Interviewer: The target is Sigma-70 region 2 from Sphingobacterium nematocida: MIVKTNMPTTIDTYWDKFLNGDKFAFEQIYRSLVPQLYEYGMRHYKDETLVRDAIQDVFVKFWESRAKLKNITSPKHYLLVAMKKRP
The starting antibody Fv is: VH: QVQLQESGPGLVKPSETLSLTCTVSGGSIRFYYLSWIRQPPGKGLEWIGYIFLGAITIYNPSLKSRVTISVDTAKNQFSLNLNSVTAADTAVYYCARENFELFIPPFGADDMHVWGQGTPVTVSS VL: DIVMTQSPLSLPVTPGEPASMSCRSSQSLLYDDDYTLLDWYLQKPGQSPQLLIYLASNRFSGVSDRFSGSGSGTNFTLKISRVEAEDVGVYYCMQHFQNSYTFGPGTKVDIK

Backbone model:
Amino acid sequence: MIVKTNMPTTIDTYWDKFLNGDKFAFEQIYRSLVPQLYEYGMRHYKDETLVRDAIQDVFVKFWESRAKLKNITSPKHYLLVAMKKRP
Amino acid sequence: QVQLQESGPGLVKPSETLSLTCTVSGGSIRFYYLSWIRQPPGKGLEWIGYIFLGAITIYNPSLKSRVTISVDTAKNQFSLNLNSVTAADTAVYYCARENFELFIPPFGADDMHVWGQGTPVTVSS
Amino acid sequence: DIVMTQSPLSLPVTPGEPASMSCRSSQSLLYDDDYTLLDWYLQKPGQSPQLLIYLASNRFSGVSDRFSGSGSGTNFTLKISRVEAEDVGVYYCMQHFQNSYTFGPGTKVDIK
């Protein structure tokens, strides 16, 4: 019987490759997080166009800042904070 | 229904810049790879590059020094500039909108892979 | 850089019969033991390319179940179980294992 395992999340699996500029890894991380960012955005903005723009902007910054992200503990939290700080 | 249409001059002189625009109708350019691909007469496909999330570009290394891809979100368009052309750049140029390599679109039902019909470009004196 | 080759370059076919073609890559396209980053496109005469198979073996939406893809690592196969006249065209494999994409040279499928 397998005892409860710590299955790696999509983020854990692809994190190092993402930091090194791997596009496919970024796609997998993006896909795993977008539903949560969209849900958050719709509760706060109530406008799908604004939510989609906000998600695009935070993920662009996420990609561009990847060298600075080596030591963050929660990519999800980082992106949610970025969403909250938008106008 | 999403449609992509290439536009630009069909004839370009050697050493000049080839400039093409892709206009997207019936859908968004957000959250997609926006790609340029070319096909020389009677030959195979060559990927030129893509831009995604409006800002992140990746180019074919053999063309990188001459290529720029950009987005105009207000016009729902993206563009290709290829500098210093020669006869070797004669081809049909395609634009394409491709989803991330994901199985389910994050924001609903759009066509996930759509190509333009292609526009022939000749580089000649 | 990853070099893609395809064979045969020309494949004459008879409607109603099966057809098979190959694609090879100079490096493994198996990503993290999970995904094979190889797609197949068809360019029918006078048309733009269209996606047939993604990630080596998954049929794209609307593609006939007569098409199947297989393989992993460096050797890939596209099969058509029963060729139809509408299947004529050039079949390209494409790697997206690298950030930059590479197409194979194509296999031209034509009626005998």
């Amino acid at each position: 019987m397998i005892v409860k395992t710590n299955m790696p999340t999509t983020i854990d699996t692809y994190w190092d490759k993402f930091l090194n500029g791997d596009k496919f890894a970024f796609e997998q991380i993006y896909r795993s997080l977008v539903p949560q960012l969209y849900e958050y955005g719709m509760r706060h903005y109530k406008d799908e166009t604004l939510v989609r723009d906000a998600i695009q902007d935070v993920f662009v910054k996420f990609w561009e800042s990847r060298a600075k992200l080596k030591n963050i503990t929660s990519p999800k939290h980082y992106l949610l904070v970025a969403m909250k700080k938008r106008p | 229904q999403v449609q992509l249409q290439e536009s630009g001059p069909g004839l370009v002189k050697p050493s000049e810049t080839l400039s093409l625009t892709c206009t997207v109708s019936g859908g968004s350019i957000r959250f997609y790879y926006l790609s340029w691909i070319r096909q020389p007469p009677g030959k195979g496909l060559e990927w030129i590059g893509y831009i995604f999330l409006g800002a992140i570009t990746i180019y074919n290394p053999s063309l990188k020094s001459r290529v720029t891809i950009s987005v105009d979100t207000a016009k729902n368009q993206f563009s290709l500039n290829l500098n210093s052309v020669t006869a070797a750049d004669t081809a049909v140029y395609y634009c394409a909108r491709e989803n991330f390599e994901l199985f389910i679109p994050p924001f609903g039902a759009d066509d996930m892979h759509v190509w333009g019909q292609g526009t022939p470009v000749t580089v000649s004196s | 850089d990853i070099v893609m080759t395809q064979s045969p370059l020309s494949l004459p076919v008879t409607p109603g019969e099966p057809a098979s073609m190959s694609c090879r890559s100079s490096q493994s396209l198996l990503y993290d033991d999970d995904y094979t980053l190889l797609d197949w496109y068809l360019q029918k005469p006078g048309q733009s390319p269209q996606l047939l198979i993604y990630l080596a073996s998954n049929r794209f939406s609307g593609v006939s179940d007569r098409f199947s893809g297989s393989g992993s690592g460096t050797n890939f196969t596209l099969k058509i179980s029963r060729v139809e006249a509408e299947d004529v065209g050039v079949y390209y494999c494409m790697q997206h294992f690298q950030n930059s994409y590479t197409f194979g040279p194509g296999t031209k499928v034509d009626i005998k």

Designer: All structures and binding effects here are computed, not measured, and may be mistaken.

Interviewer: Numbering each chain sequentially, with H: for heavy, L: for light and no prefix for the target, what does H:R30G + H:E101L + L:Y31E do?

Designer: Predicted affinity is much lower, and the variant has no reliable placement. In the starting design, H:R30 forms a salt bridge with D53, while L:Y31 lies against Y14, K17 and F24 and hydrogen-bonds to D22. Glycine cannot make that bridge, and glutamate may repel D22, but the mutations' effects cannot be separated.

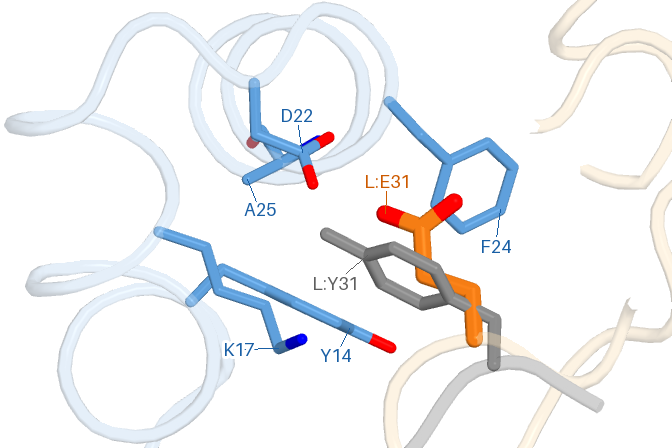
L:Y31E laid onto the earlier pose near Y14, K17, D22 and F24, with the old side chain gray, the new orange and the target blue. In every panel, a dashed line is a polar contact in that particular model; a bond that most other predictions lack is treated as absent in the text.

Interviewer: What about H:Y50G, in CDR-H2?

Designer: Predicted affinity is essentially unchanged, so the starting design stays. The tyrosine's contact with K23 disappears, as do H:Y33's contacts with E27. This suggests the ring at H:50 is dispensable.

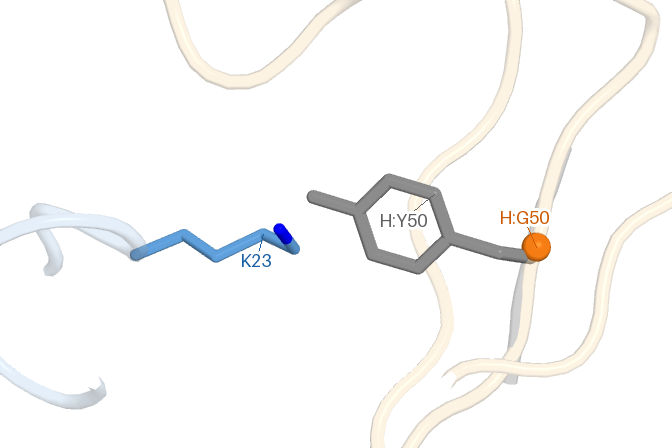
H:Y50G beside target K23.

Interviewer: And H:A55N + H:F100Y + H:P106M?

Designer: The calculation disfavors it. The methionine reaches Y38, but H:N55 gives up a faint contact with V60, and H:Y100 lacks the phenylalanine's contacts with E27 and Y30. H:L53 also leaves F59. The losses may outweigh the gain, and we keep the starting design.

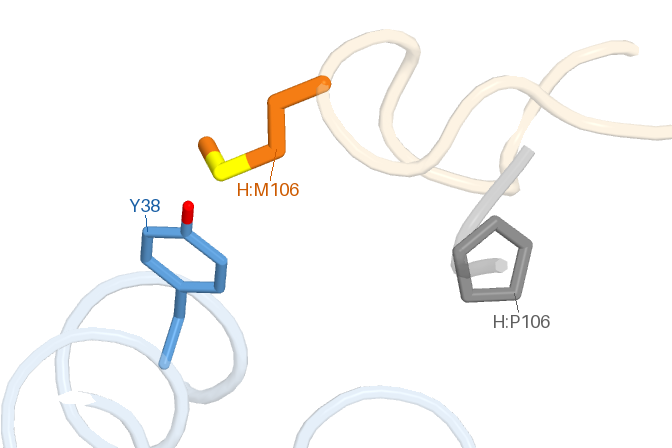
H:P106M near Y38, with the old binder laid onto the new pose.

Interviewer: How does L:Y31H fare by itself?

Designer: It is predicted to improve binding and becomes the best design so far. This CDR-L1 histidine keeps the contacts with Y14 and F24 and the hydrogen bond to D22. It lets go of K17, which L:D32 now rests against, and H:L53 gains Y30. The smaller ring may let its neighbors settle better.

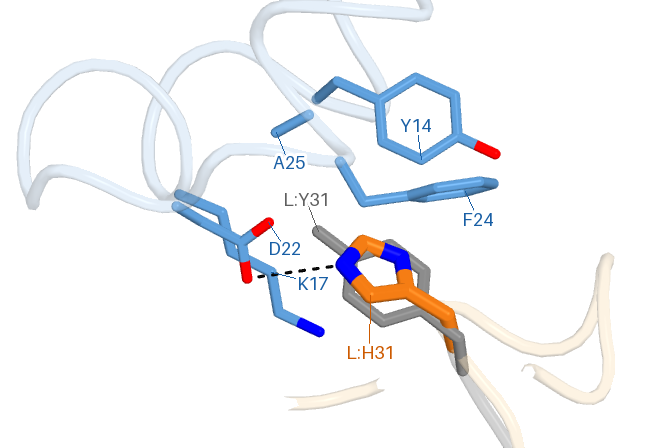
L:Y31H among Y14, K17, D22 and F24.

Interviewer: Suppose that histidine becomes asparagine, L:H31N?

Designer: That is expected to be a far weaker binder, with no dependable pose, so histidine stays. Asparagine can donate a hydrogen bond too, but I infer that it is too small to cover Y14 and F24 while reaching D22.

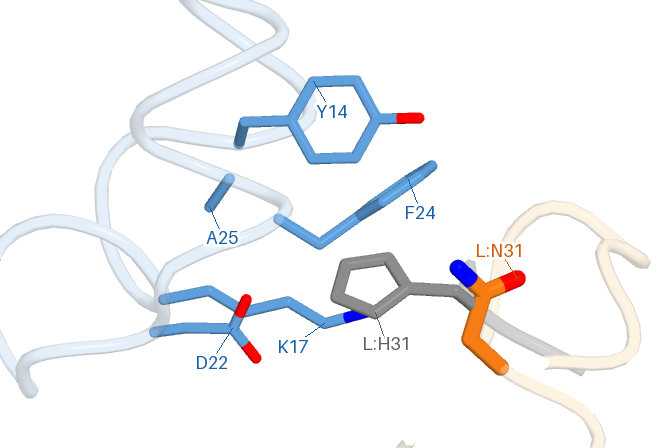
L:H31N with Y14, K17, D22 and F24.

Interviewer: In CDR-H3, what comes of H:E101T + H:F103K + H:I104P + H:P105A?

Designer: Predicted affinity is higher, and all four carry forward. H:E101 had a backbone hydrogen bond to R31, whereas threonine touches F24 and hydrogen-bonds to E27. The other three positions had no lasting contacts; now H:P104 makes a backbone hydrogen bond to R31, and H:K103 and H:A105 graze it, though H:L102 loses it. Removing an acid near E27 may help, as may reshaping the loop.

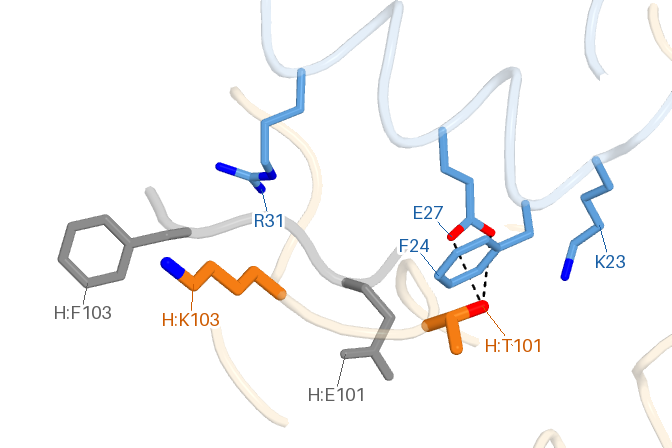
H:E101T and H:F103K near F24, E27 and R31, with the old binder laid onto the new pose.

Interviewer: What happens with L:N99D, in CDR-L3?

Designer: It is predicted to diminish binding sharply and is set aside. Asparagine sits against K23 and hydrogen-bonds to the backbone of G21 and K23. Aspartate touches F24 instead, the pose shifts, and H:L53 loses its backbone hydrogen bond to Q56, although H:R30 gains a salt bridge with D57. The target's loop probably needs the amide's hydrogen-bond donor, which aspartate lacks.

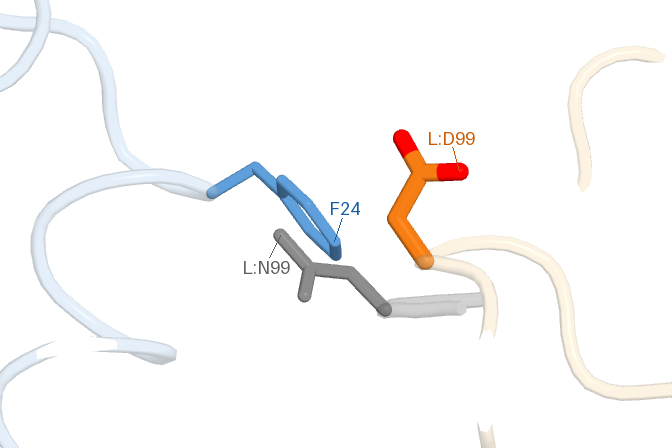
L:N99D near F24, with the old binder laid onto the new pose.

Interviewer: How about H:Y33F + H:L53R + H:G54L + H:F107N?

Designer: This variant is strongly disfavored by the calculation, so we leave it. H:F33 still touches K23 and E27 but has no hydroxyl to bond with E27. H:R53 forms a salt bridge with E27 and bonds to Y30, abandoning Q56 and V60, while H:L54 only brushes Q56, as glycine did. H:N107 loses the ring's contacts with V34, Y38, R52 and I55. The new polar contacts apparently cannot replace so much nonpolar surface.

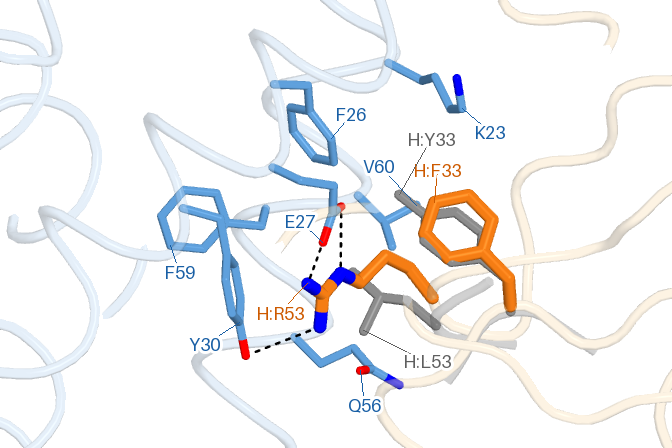
H:L53R and H:Y33F with K23, E27, Y30, Q56 and V60.

Interviewer: And H:Y33M + H:Y50N + H:I56L + L:L37I?

Designer: Predicted affinity is far lower, and no trustworthy pose emerges. In the best design so far, which stands, both tyrosines touch K23, H:Y33 bonds to E27, H:I56 meets V60 and W63, and L:L37 meets F24. Since H:50 tolerated glycine, I suspect the other mutations more, but none is isolated.

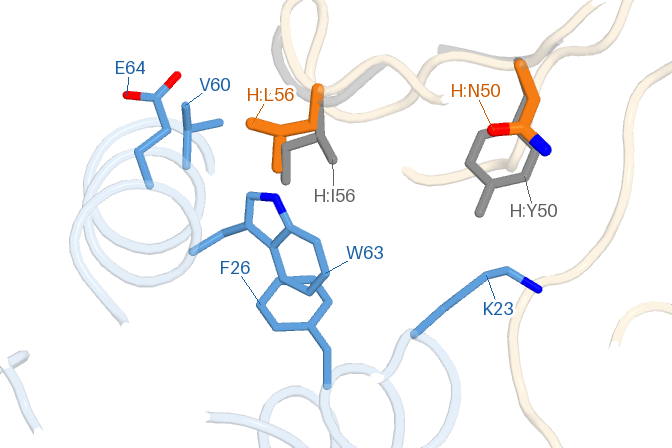
H:I56L and H:Y50N laid onto the earlier pose near K23, V60 and W63.

Interviewer: What does H:F31L + H:G54R + L:Y35R + L:Y101R give?

Designer: An expected weaker binder, which is not kept. In a shifted pose, H:L31 adds Y30, I55 and Q56 to the phenylalanine's R52 contact, and H:R54 pairs with D57. But the light-chain tyrosines' contact with F24 and hydrogen bond to K23 are gone, and both replacement arginines land near R31. Repulsion between those positive charges may offset the gains.

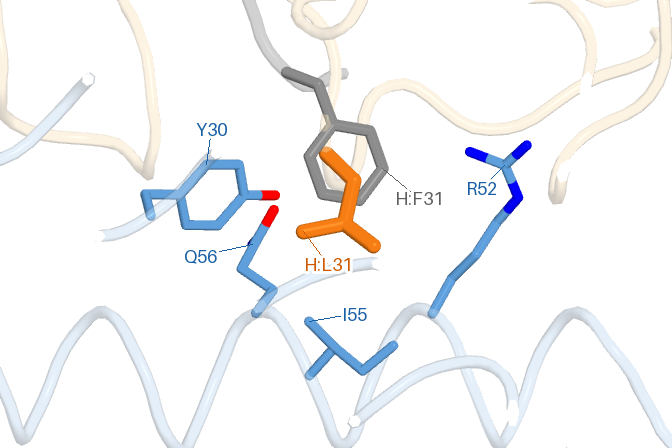
H:F31L among Y30, R52, I55 and Q56.

Interviewer: What about H:F100L + H:F107G + L:H31Y + L:N99D?

Designer: It is predicted to impair binding severely and is dropped. H:L100 and L:Y31 preserve their predecessors' contacts. However, H:G107 vacates the patch around V34 and Y38, L:D99 loses the bonds to G21 and K23, and the pose moves. L:N99D was strongly disfavored alone, so the cost of removing H:F107 remains uncertain.

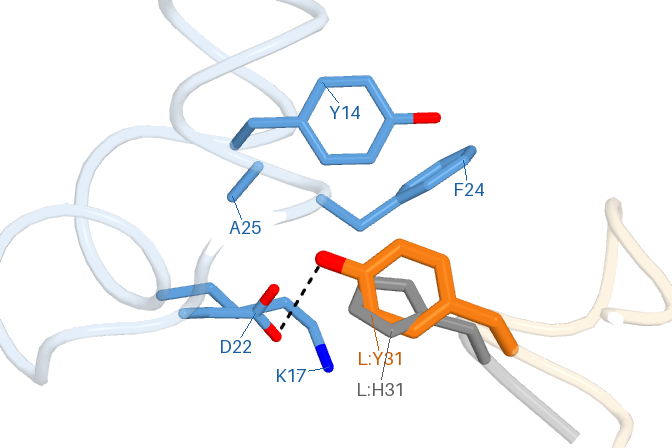
L:H31Y beside Y14, K17, D22 and F24.

Interviewer: How does H:Y50D + H:F100T + L:H31K + L:Y35K turn out?

Designer: The calculation favors it, making it the best design so far. H:D50 turns a simple contact with K23 into a salt bridge. L:K31 forms another with D22 while still lying along Y14, K17 and F24, and L:K35 retains the F24 contact. H:T100 releases E27 and Y30, but H:F52 picks up Y30. Charge pairing plausibly helps, with lysine's long hydrocarbon stem standing in for a ring, though no single mutation can take the credit.

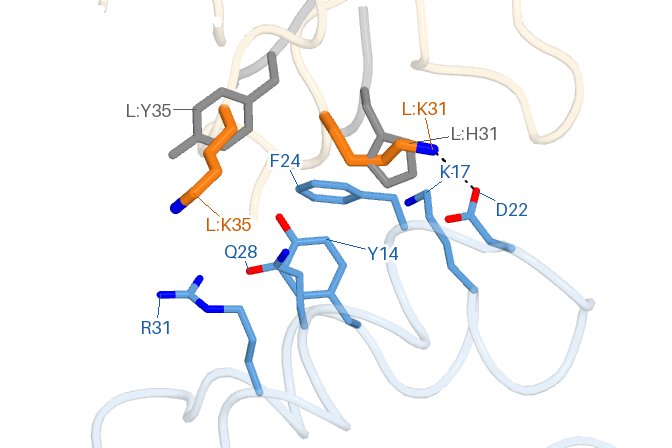
L:H31K and L:Y35K near Y14, K17, D22 and F24.

Interviewer: What is the effect of H:F31G, in CDR-H1?

Designer: Predicted affinity is much lower, so phenylalanine stays. Its ring rests against R52 and Q56, whereas glycine only skims Y30. H:R30 also loses a hydrogen bond to Q56, and H:P106 loses contact with Y38. Despite some gains elsewhere, bulk here seems necessary to seat the loop against the helix.

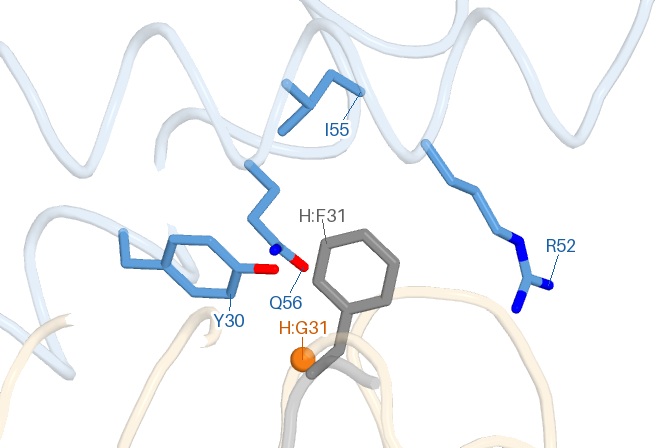
H:F31G with Y30, R52, I55 and Q56.

Interviewer: And H:N99T + L:K31H + L:D32M?

Designer: This is predicted to boost binding and is now the best design so far. L:H31 exchanges the salt bridge to D22 for a hydrogen bond, keeping the other contacts. L:M32 gives up the salt bridge with K17 but still touches Y14 and K17, adding T13 and a backbone hydrogen bond to Y14. Covering that helix may matter more than charge pairing. H:99 has no stable target contact either way, so contacts don't explain its role.

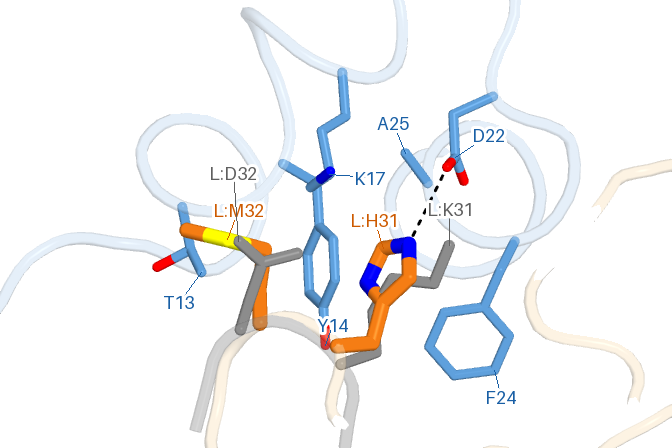
L:K31H and L:D32M with T13, Y14, K17, D22 and F24.

Interviewer: What happens with H:R30Y + H:L53V + L:L37N + L:Y101I?

Designer: It is expected to be a much weaker binder, and it adopts a different pose. H:Y30 trades the bonds to D53 and Q56 for contacts with E27, Y30 and R31. H:V53 leaves Q56, F59 and V60 for a backbone bond to Y30. L:N37 loses F24, and L:I101 loses K23. Disturbing anchors on both chains probably unseats the original arrangement.

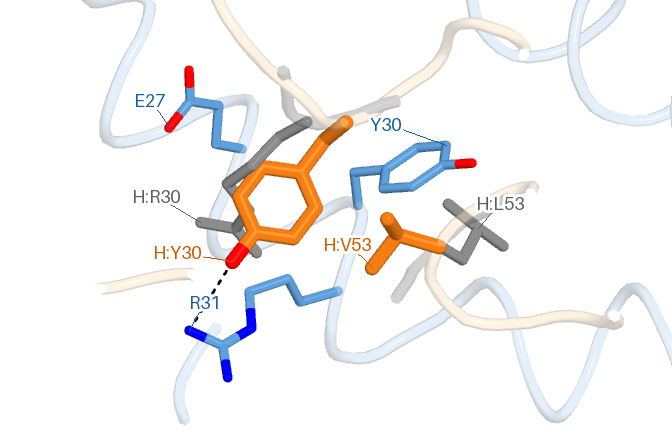
H:R30Y and H:L53V near E27, Y30 and R31, with the old binder laid onto the new pose.

Interviewer: Which design is best overall?

Designer: The one reached with H:N99T + L:K31H + L:D32M. Relative to the start, it carries H:Y50D + H:N99T + H:F100T + H:E101T + H:F103K + H:I104P + H:P105A + L:Y31H + L:D32M + L:Y35K. Its predicted affinity is far higher, and its interface is modelled with confidence: VH: QVQLQESGPGLVKPSETLSLTCTVSGGSIRFYYLSWIRQPPGKGLEWIGDIFLGAITIYNPSLKSRVTISVDTAKNQFSLNLNSVTAADTAVYYCARETTTLKPAPFGADDMHVWGQGTPVTVSS VL: DIVMTQSPLSLPVTPGEPASMSCRSSQSLLHMDDKTLLDWYLQKPGQSPQLLIYLASNRFSGVSDRFSGSGSGTNFTLKISRVEAEDVGVYYCMQHFQNSYTFGPGTKVDIK

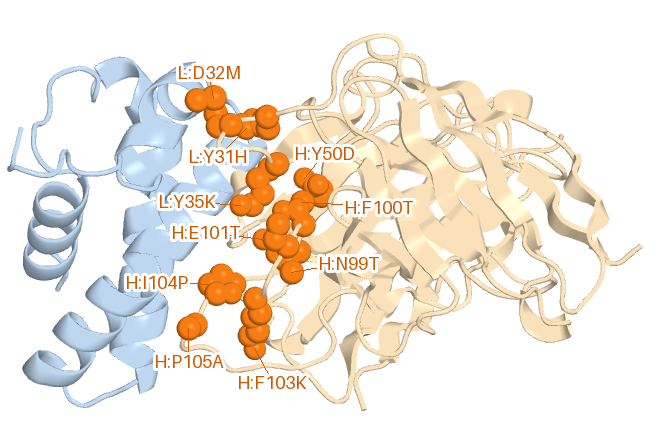
The final complex, with the target pale blue, the binder pale orange and side chains that differ from the start as orange spheres.

Interviewer: What does this target want from a binder?

Designer: The predictions favor precise polar partners around the G21–D22 loop and nonpolar cover along the helices. Single mutations give the clearest evidence: histidine at L:31 to span Y14, D22 and F24, asparagine at L:99 for the backbone of G21 and K23, and a bulky side chain at H:31 against R52 and Q56.

Combined mutations suggest, less firmly, aspartate at H:50 for K23, methionine at L:32 along T13, Y14 and K17, and tyrosines at H:33 and L:101 to bond with E27 and K23. They also favor keeping H:R30 opposite D53, and hydrophobic side chains at H:53 and H:56 around V60, H:107 at V34 and Y38, and L:37 at F24.

The calculations argue against asparagine at L:31, aspartate at L:99, glycine at H:31 and, more tentatively, light-chain arginines close to R31 or salt bridges gained at the expense of broad nonpolar contact.